The target is 4-cresol dehydrogenase from Comamonas thiooxydans, possibly just one domain of it. The site is a helical surface with its flanking loops, and the binder is a 124-residue nanobody.

Target sequence: MLAAASMFATLLPSSNAQTIDRGRQFYQSVCARCHEAGVGPELRGRGLSEATVSTIARYGGNAMPAFRHSDIDDATLRQLAEFISKSAAPAKK

Starting nanobody: EVQLVESGGGLVQPGGSLRLSCAASGRTSGLILSGWYRQAPGKGRELVAGILASGTVAGYADSVKGRFTISRDNAKNTLYLQMNSLRPEDTAVYYCAFIIARYDDDGRGLYEYWGQGTLVTVSS

Numbering runs sequentially along each chain. At the start, the binder's CDR1, CDR2 and framework cover the target from Ala51 to Gly61, while CDR3 reaches from target Pro41 to Ile56. All structures and outcomes here are computed, not measured. Each candidate carries mutations in the binder and is compared with the parent, the best design so far.

## Candidate 1

True or false: I99L with Y111M would favor binding.

Result: False; it is predicted to disfavor binding strongly, and no reliable pose emerges. In the parent, Ile99 packs against target Thr52 and Ile56, and Tyr111 hydrogen-bonds to target Arg46. Leucine branches differently and methionine lacks the hydroxyl, but neither can be singled out.

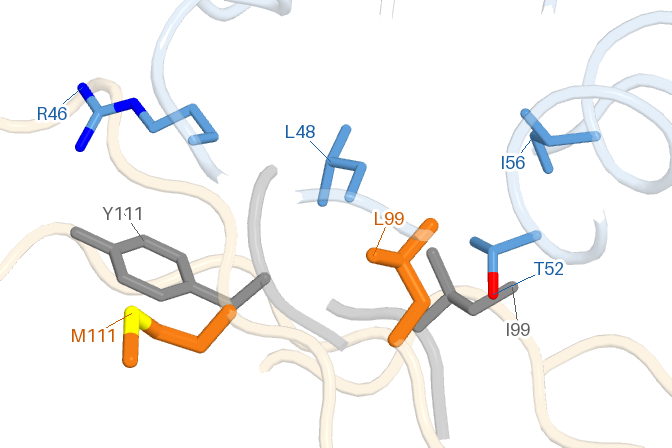
I99L and Y111M beside target Arg46, Leu48, Thr52 and Ile56, with old side chains gray, new ones orange and target residues blue. The close-ups each come from a single predicted structure, whose polar contacts are dashed; some don't hold up in repeat predictions, and the text doesn't count them.

## Candidate 2

Suppose L52Y and G59W were present. Would the nanobody become a poorer binder?

Result: No, it is predicted to be about as good as before. Both CDR2 positions go from grazing target Tyr59 to packing and hydrogen-bonding with it, and Tyr52 also meets target Gly61. The added contacts bring no net gain, so the parent stays.

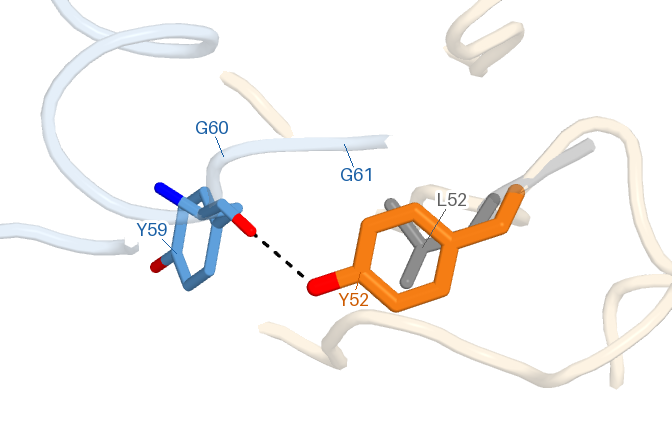
L52Y with target Tyr59, Gly60 and Gly61.

## Candidate 3

Say whether L52Y alone hurts or helps binding.

Result: It is predicted to help, and is carried forward. Where leucine hardly reaches the target, tyrosine packs against target Tyr59 and hydrogen-bonds to its backbone. A longer aromatic side chain with a polar tip seems to suit this spot, and G59W apparently cancels the benefit in the previous candidate.

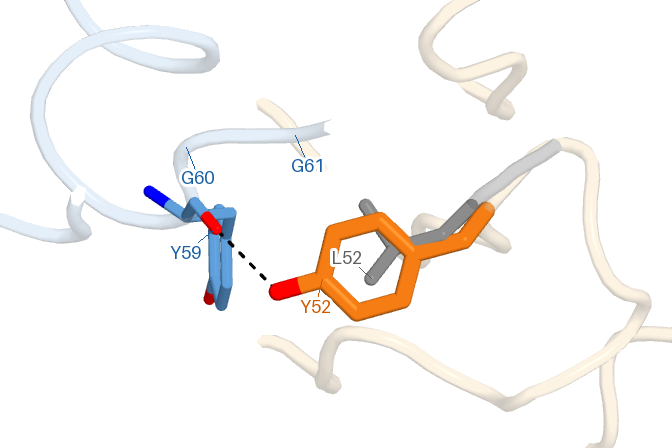
L52Y beside target Tyr59, Gly60 and Gly61.

## Candidate 4

Is the D104N, G109I variant predicted to bind more strongly?

Result: No, it appears to bind far more weakly. Position 104 in CDR3 has no steady contact before or after. Unlike glycine, Ile109 packs on target Arg46, but binder Tyr111 loses its packing there and Leu110 leaves target Leu43. The pair may unsettle the loop.

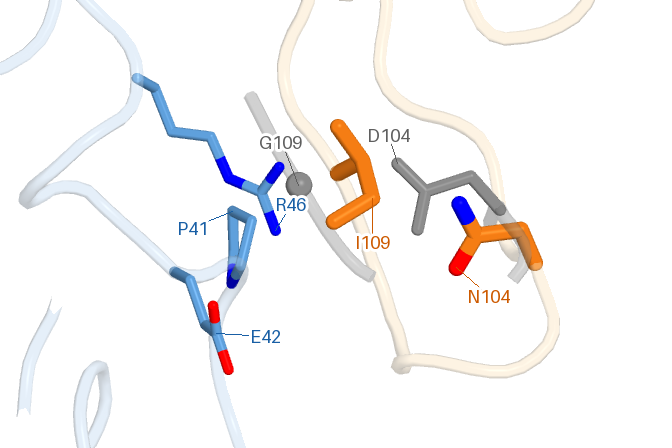
G109I and D104N with target Pro41, Glu42 and Arg46.

## Candidate 5

Is the G109E, E112D variant a stronger binder?

Result: No, it is modelled as weaker. Glu109 gains a salt bridge to target Arg46, and the shorter Asp112 keeps the hydrogen bonds to target Ser49 and Thr52 but stops packing on Ser49. Binder Arg108 loses its backbone bond to target Glu42, and Leu110 leaves target Leu43 and Leu48. These losses plausibly outweigh the new charge pair.

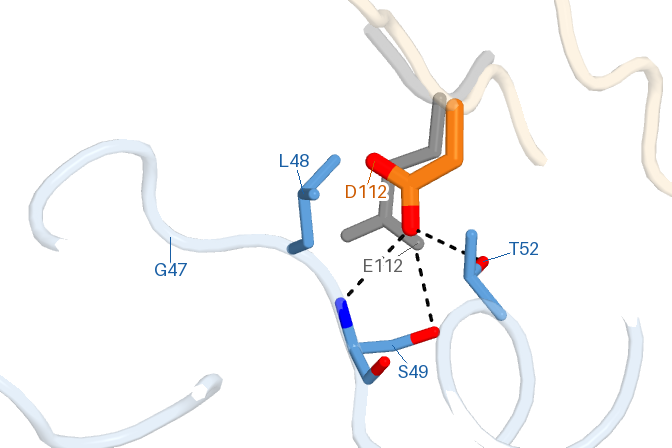
E112D with target Gly47, Leu48, Ser49 and Thr52.

## Candidate 6

Is binding lost with R108Y and Y111E?

Result: No, the prediction is a gain, and both mutations are kept. Tyr108 retains the backbone hydrogen bond to target Glu42 and adds packing on Gly40 and Pro41, a compact surface suited to a flat ring. Binder Ala101 also reaches Pro41, while Glu111 gives up tyrosine's packing on target Arg46. The ring may drive the gain, though neither mutation is tested alone.

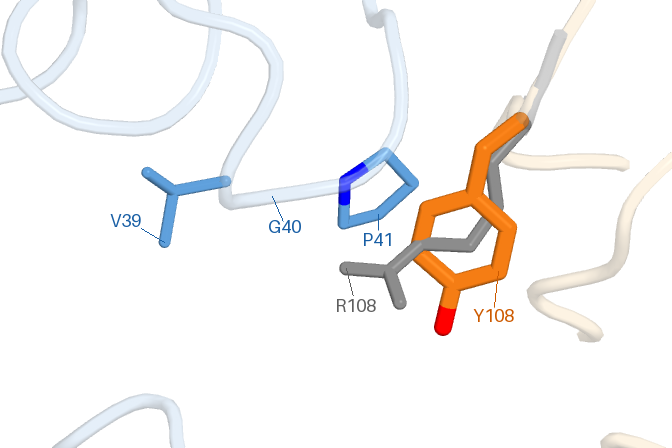
R108Y with target Val39, Gly40 and Pro41.

## Candidate 7

True or false: relative to the parent, A101D with L110R would favor binding.

Result: True by prediction, and this becomes the parent. Asp101 stays against target Pro41. Arg110 keeps the backbone bond to target Glu42 and packs on Leu43 and Leu48, as its long aliphatic stem allows, but drops leucine's contacts with Pro41 and Arg46. Elsewhere, binder Leu33 packs on target Ile56 and Asp106 pairs with target Lys92. The gain may be indirect and cannot be assigned to either mutation.

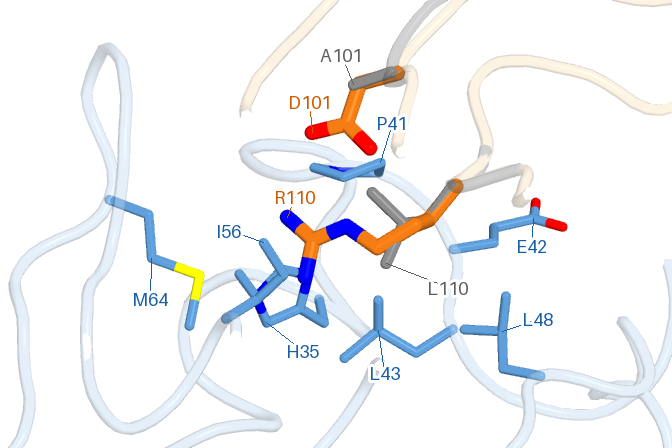
L110R and A101D among target His35, Pro41, Glu42, Leu43, Leu48, Ile56 and Met64.

## Candidate 8

Suppose I32S and Y52I were present. Would binding be poorer?

Result: Yes, far poorer in the prediction, with no dependable pose. The parent's Ile32 in CDR1 and Tyr52 both cover target Gly61. Serine offers less packing surface, and isoleucine cannot supply tyrosine's hydrogen bond to target Tyr59, so both may contribute.

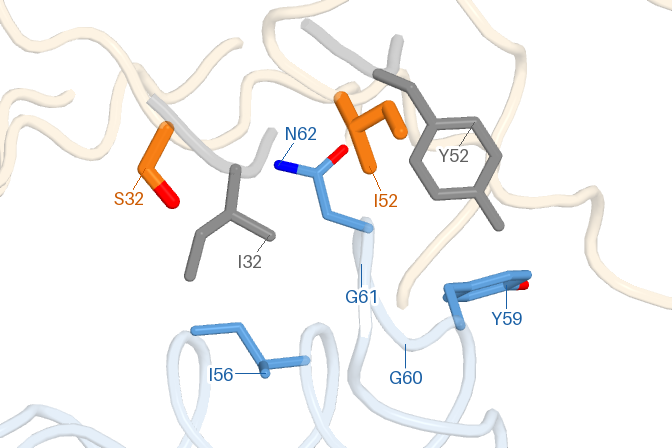
Y52I and I32S with target Ile56, Tyr59, Gly60, Gly61 and Asn62.

## Candidate 9

Say whether Y52F with D101S hurts or helps.

Result: It is predicted to hurt greatly, leaving the pose uncertain. Phenylalanine keeps the ring but lacks the hydroxyl that can bond to target Tyr59, and serine removes the charge beside target Pro41. Either loss could matter.

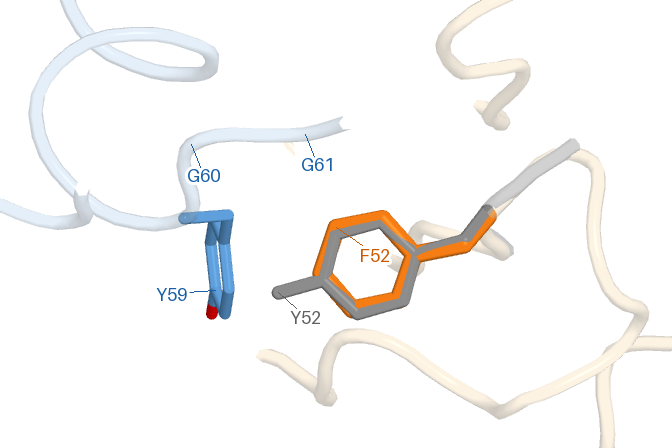
Y52F, overlaid on the parent's pose, with target Tyr59, Gly60 and Gly61.

## Candidate 10

Is the R110W variant predicted to bind more strongly?

Result: No, it appears to bind more weakly. Tryptophan packs more widely, adding target Pro41 and Ile56 to Leu43 and Leu48, but loses the backbone bond to Glu42. Binder Asp101 shifts from target Pro41 to Asn62, Glu112 stops packing on target Thr52, and the salt bridge to target Lys92 goes. The bulky ring probably displaces CDR3.

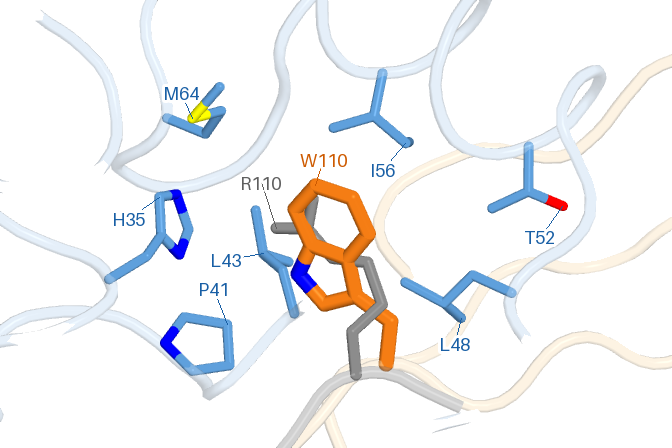
R110W among target His35, Pro41, Leu43, Leu48, Thr52, Ile56 and Met64.

## Candidate 11

Is the G30F, D101W variant a stronger binder?

Result: No, it is computed to be much weaker and has no trustworthy pose. In the parent, Gly30 in CDR1 skims target Asn62 and Asp101 rests on target Pro41. Large rings may crowd either spot.

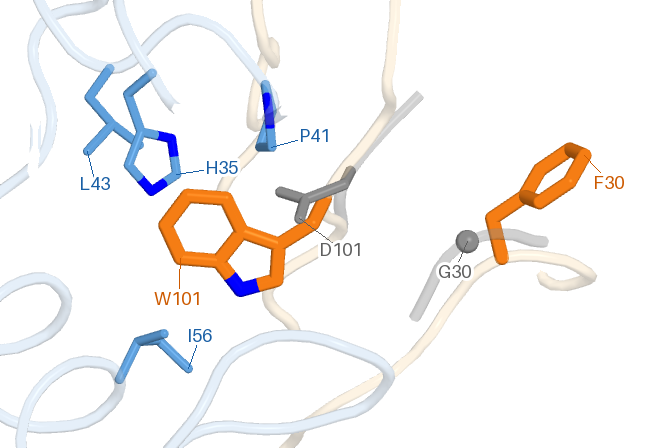
D101W and G30F, overlaid on the parent's pose, with target His35, Pro41, Leu43 and Ile56.

## Candidate 12

Is binding lost with L31G and Y108W?

Result: Yes, predicted binding declines sharply, and the pose is unresolved. The parent's Leu31 makes a backbone hydrogen bond to target Asn62, and Tyr108 covers target Gly40 and Pro41. Glycine might loosen CDR1, or tryptophan might fit poorly where tyrosine lies.

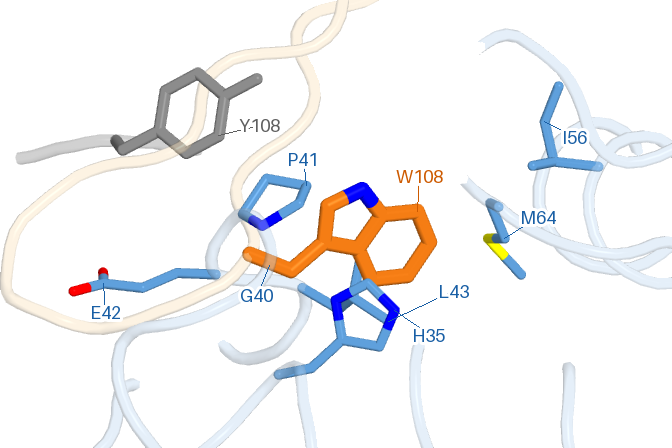
Y108W, overlaid on the parent's pose, near target His35, Gly40, Pro41, Glu42 and Leu43.

## Candidate 13

True or false: G109Y would favor binding.

Result: False; modelled binding is essentially unaffected, and the parent stays. Tyr109 adds packing on target Arg46, but the salt bridges from binder Asp104 to Arg46 and from Asp106 to target Lys92 disappear. The position evidently has room for a ring, with gains and losses perhaps cancelling.

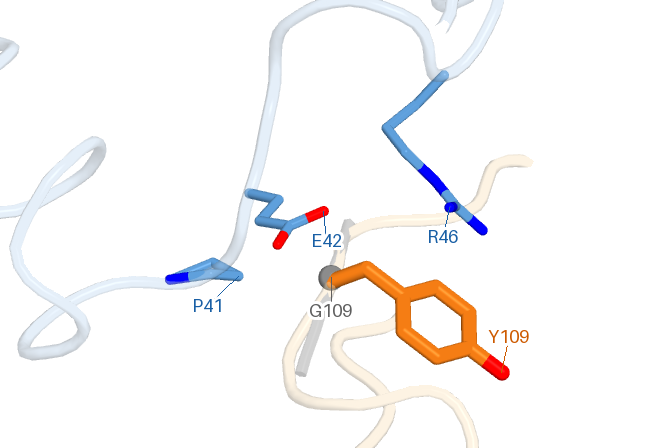
G109Y with target Pro41, Glu42 and Arg46.

## Candidate 14

Suppose L31W and I32A were present. Would this be a poorer binder?

Result: Yes, it is expected to be much poorer, and no convincing pose is found. Alanine trims the side chain covering target Gly61, while tryptophan adds bulk where the binder's backbone meets target Asn62. Either could disturb how CDR1 sits.

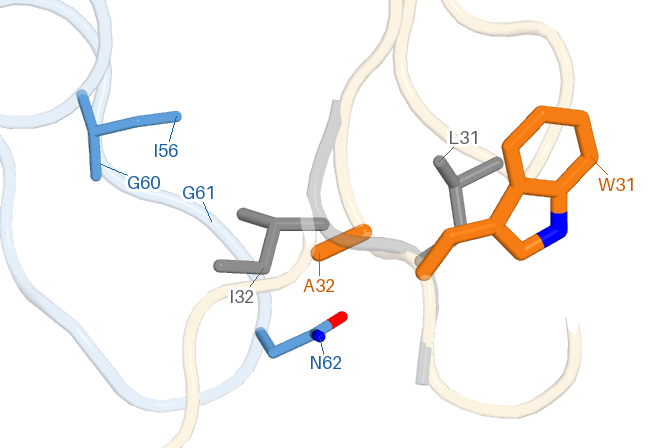
I32A and L31W, overlaid on the parent's pose, with target Ile56, Gly60, Gly61 and Asn62.

## Candidate 15

Say whether A58R hurts or helps binding.

Result: It hurts severely in the prediction, with no reliable pose. The parent's Ala58 in CDR2 packs against target Tyr59. A long, charged side chain probably cannot fit there, and the target's own Arg58 nearby may repel it.

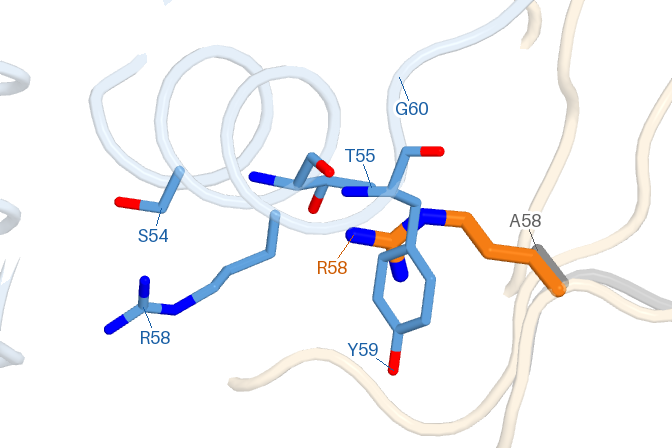
A58R, overlaid on the parent's pose, with target Ser54, Thr55, Arg58, Tyr59 and Gly60.

## Candidate 16

Is the G59P variant predicted to bind more strongly?

Result: No, it appears comparable and is not kept. Where glycine only brushes target Tyr59, proline packs against it and accepts a backbone hydrogen bond. Contacts with target Thr55 and Ile56 pass between binder residues, and the salt bridge to target Lys92 is lost, suggesting an even trade.

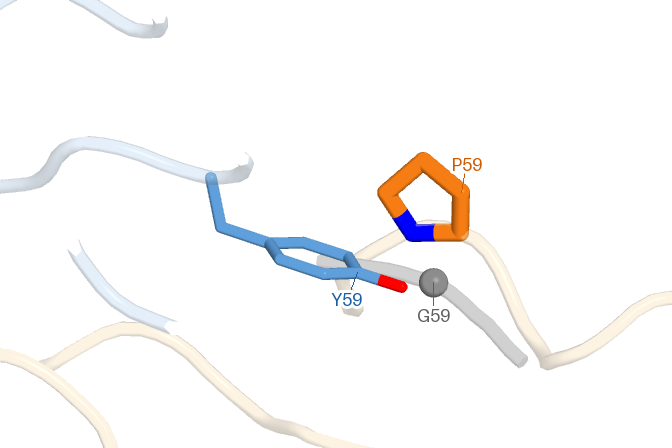
G59P with target Tyr59.

## Candidate 17

Is the G30D, G109S variant a stronger binder?

Result: No, it is predicted to be far weaker. Asp30 finds no steady contact. Ser109 packs on target Arg46 and the salt bridge to target Lys92 is lost, but both also happen harmlessly with G109Y. The contacts do not explain the drop.

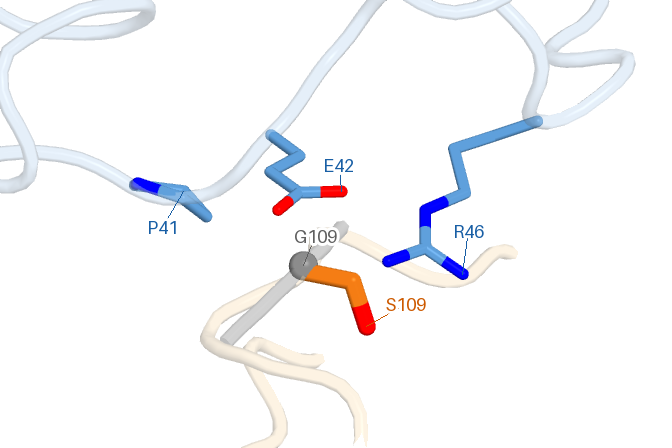
G109S with target Pro41, Glu42 and Arg46.

## What the target wants

The best design is candidate 7, which carries L52Y, A101D, R108Y, L110R and Y111E. It is predicted to bind far better than the starting nanobody, with a confidently modelled interface.

Final sequence: EVQLVESGGGLVQPGGSLRLSCAASGRTSGLILSGWYRQAPGKGRELVAGIYASGTVAGYADSVKGRFTISRDNAKNTLYLQMNSLRPEDTAVYYCAFIIDRYDDDGYGREEYWGQGTLVTVSS

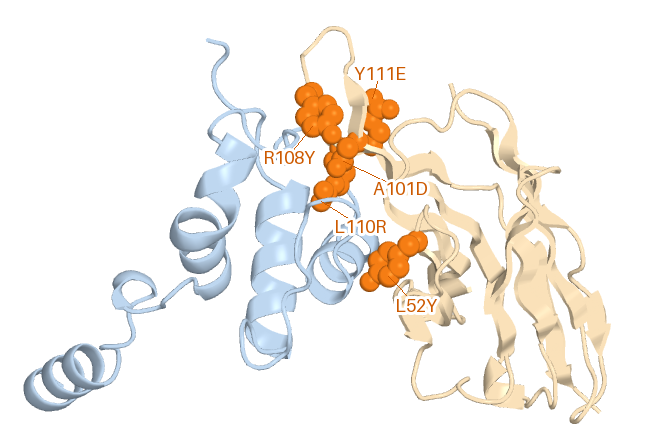
The final complex, with the target pale blue, the binder pale orange and side chains that differ from the start as orange spheres.

The predictions favor hydrophobic cover for the target's helix and the loop after it, from binder Ile32, Leu33, Tyr37, Leu47, Ile99 and Trp114. Target Tyr59 is best met by a small residue at binder position 58 and tyrosine at 52, the only mutation shown to help on its own.

In CDR3, they favor tyrosine at 108 over target Gly40 and Pro41, aspartate at 101 beside Pro41, and slender arginine at 110 along target Leu43 and Leu48. The backbone bonds to target Glu42 seem worth preserving, as do the hydrogen bonds from binder Glu112 to target Ser49 and Thr52. The salt bridge to target Lys92 appears dispensable.

The predictions argue against arginine at binder position 58 and tryptophan at 110. They also suggest caution at CDR1 positions 30 to 32, where every candidate fares much worse, although always with two mutations at once. Extra contacts from positions 59 and 109 bring no predicted gain in any candidate tried.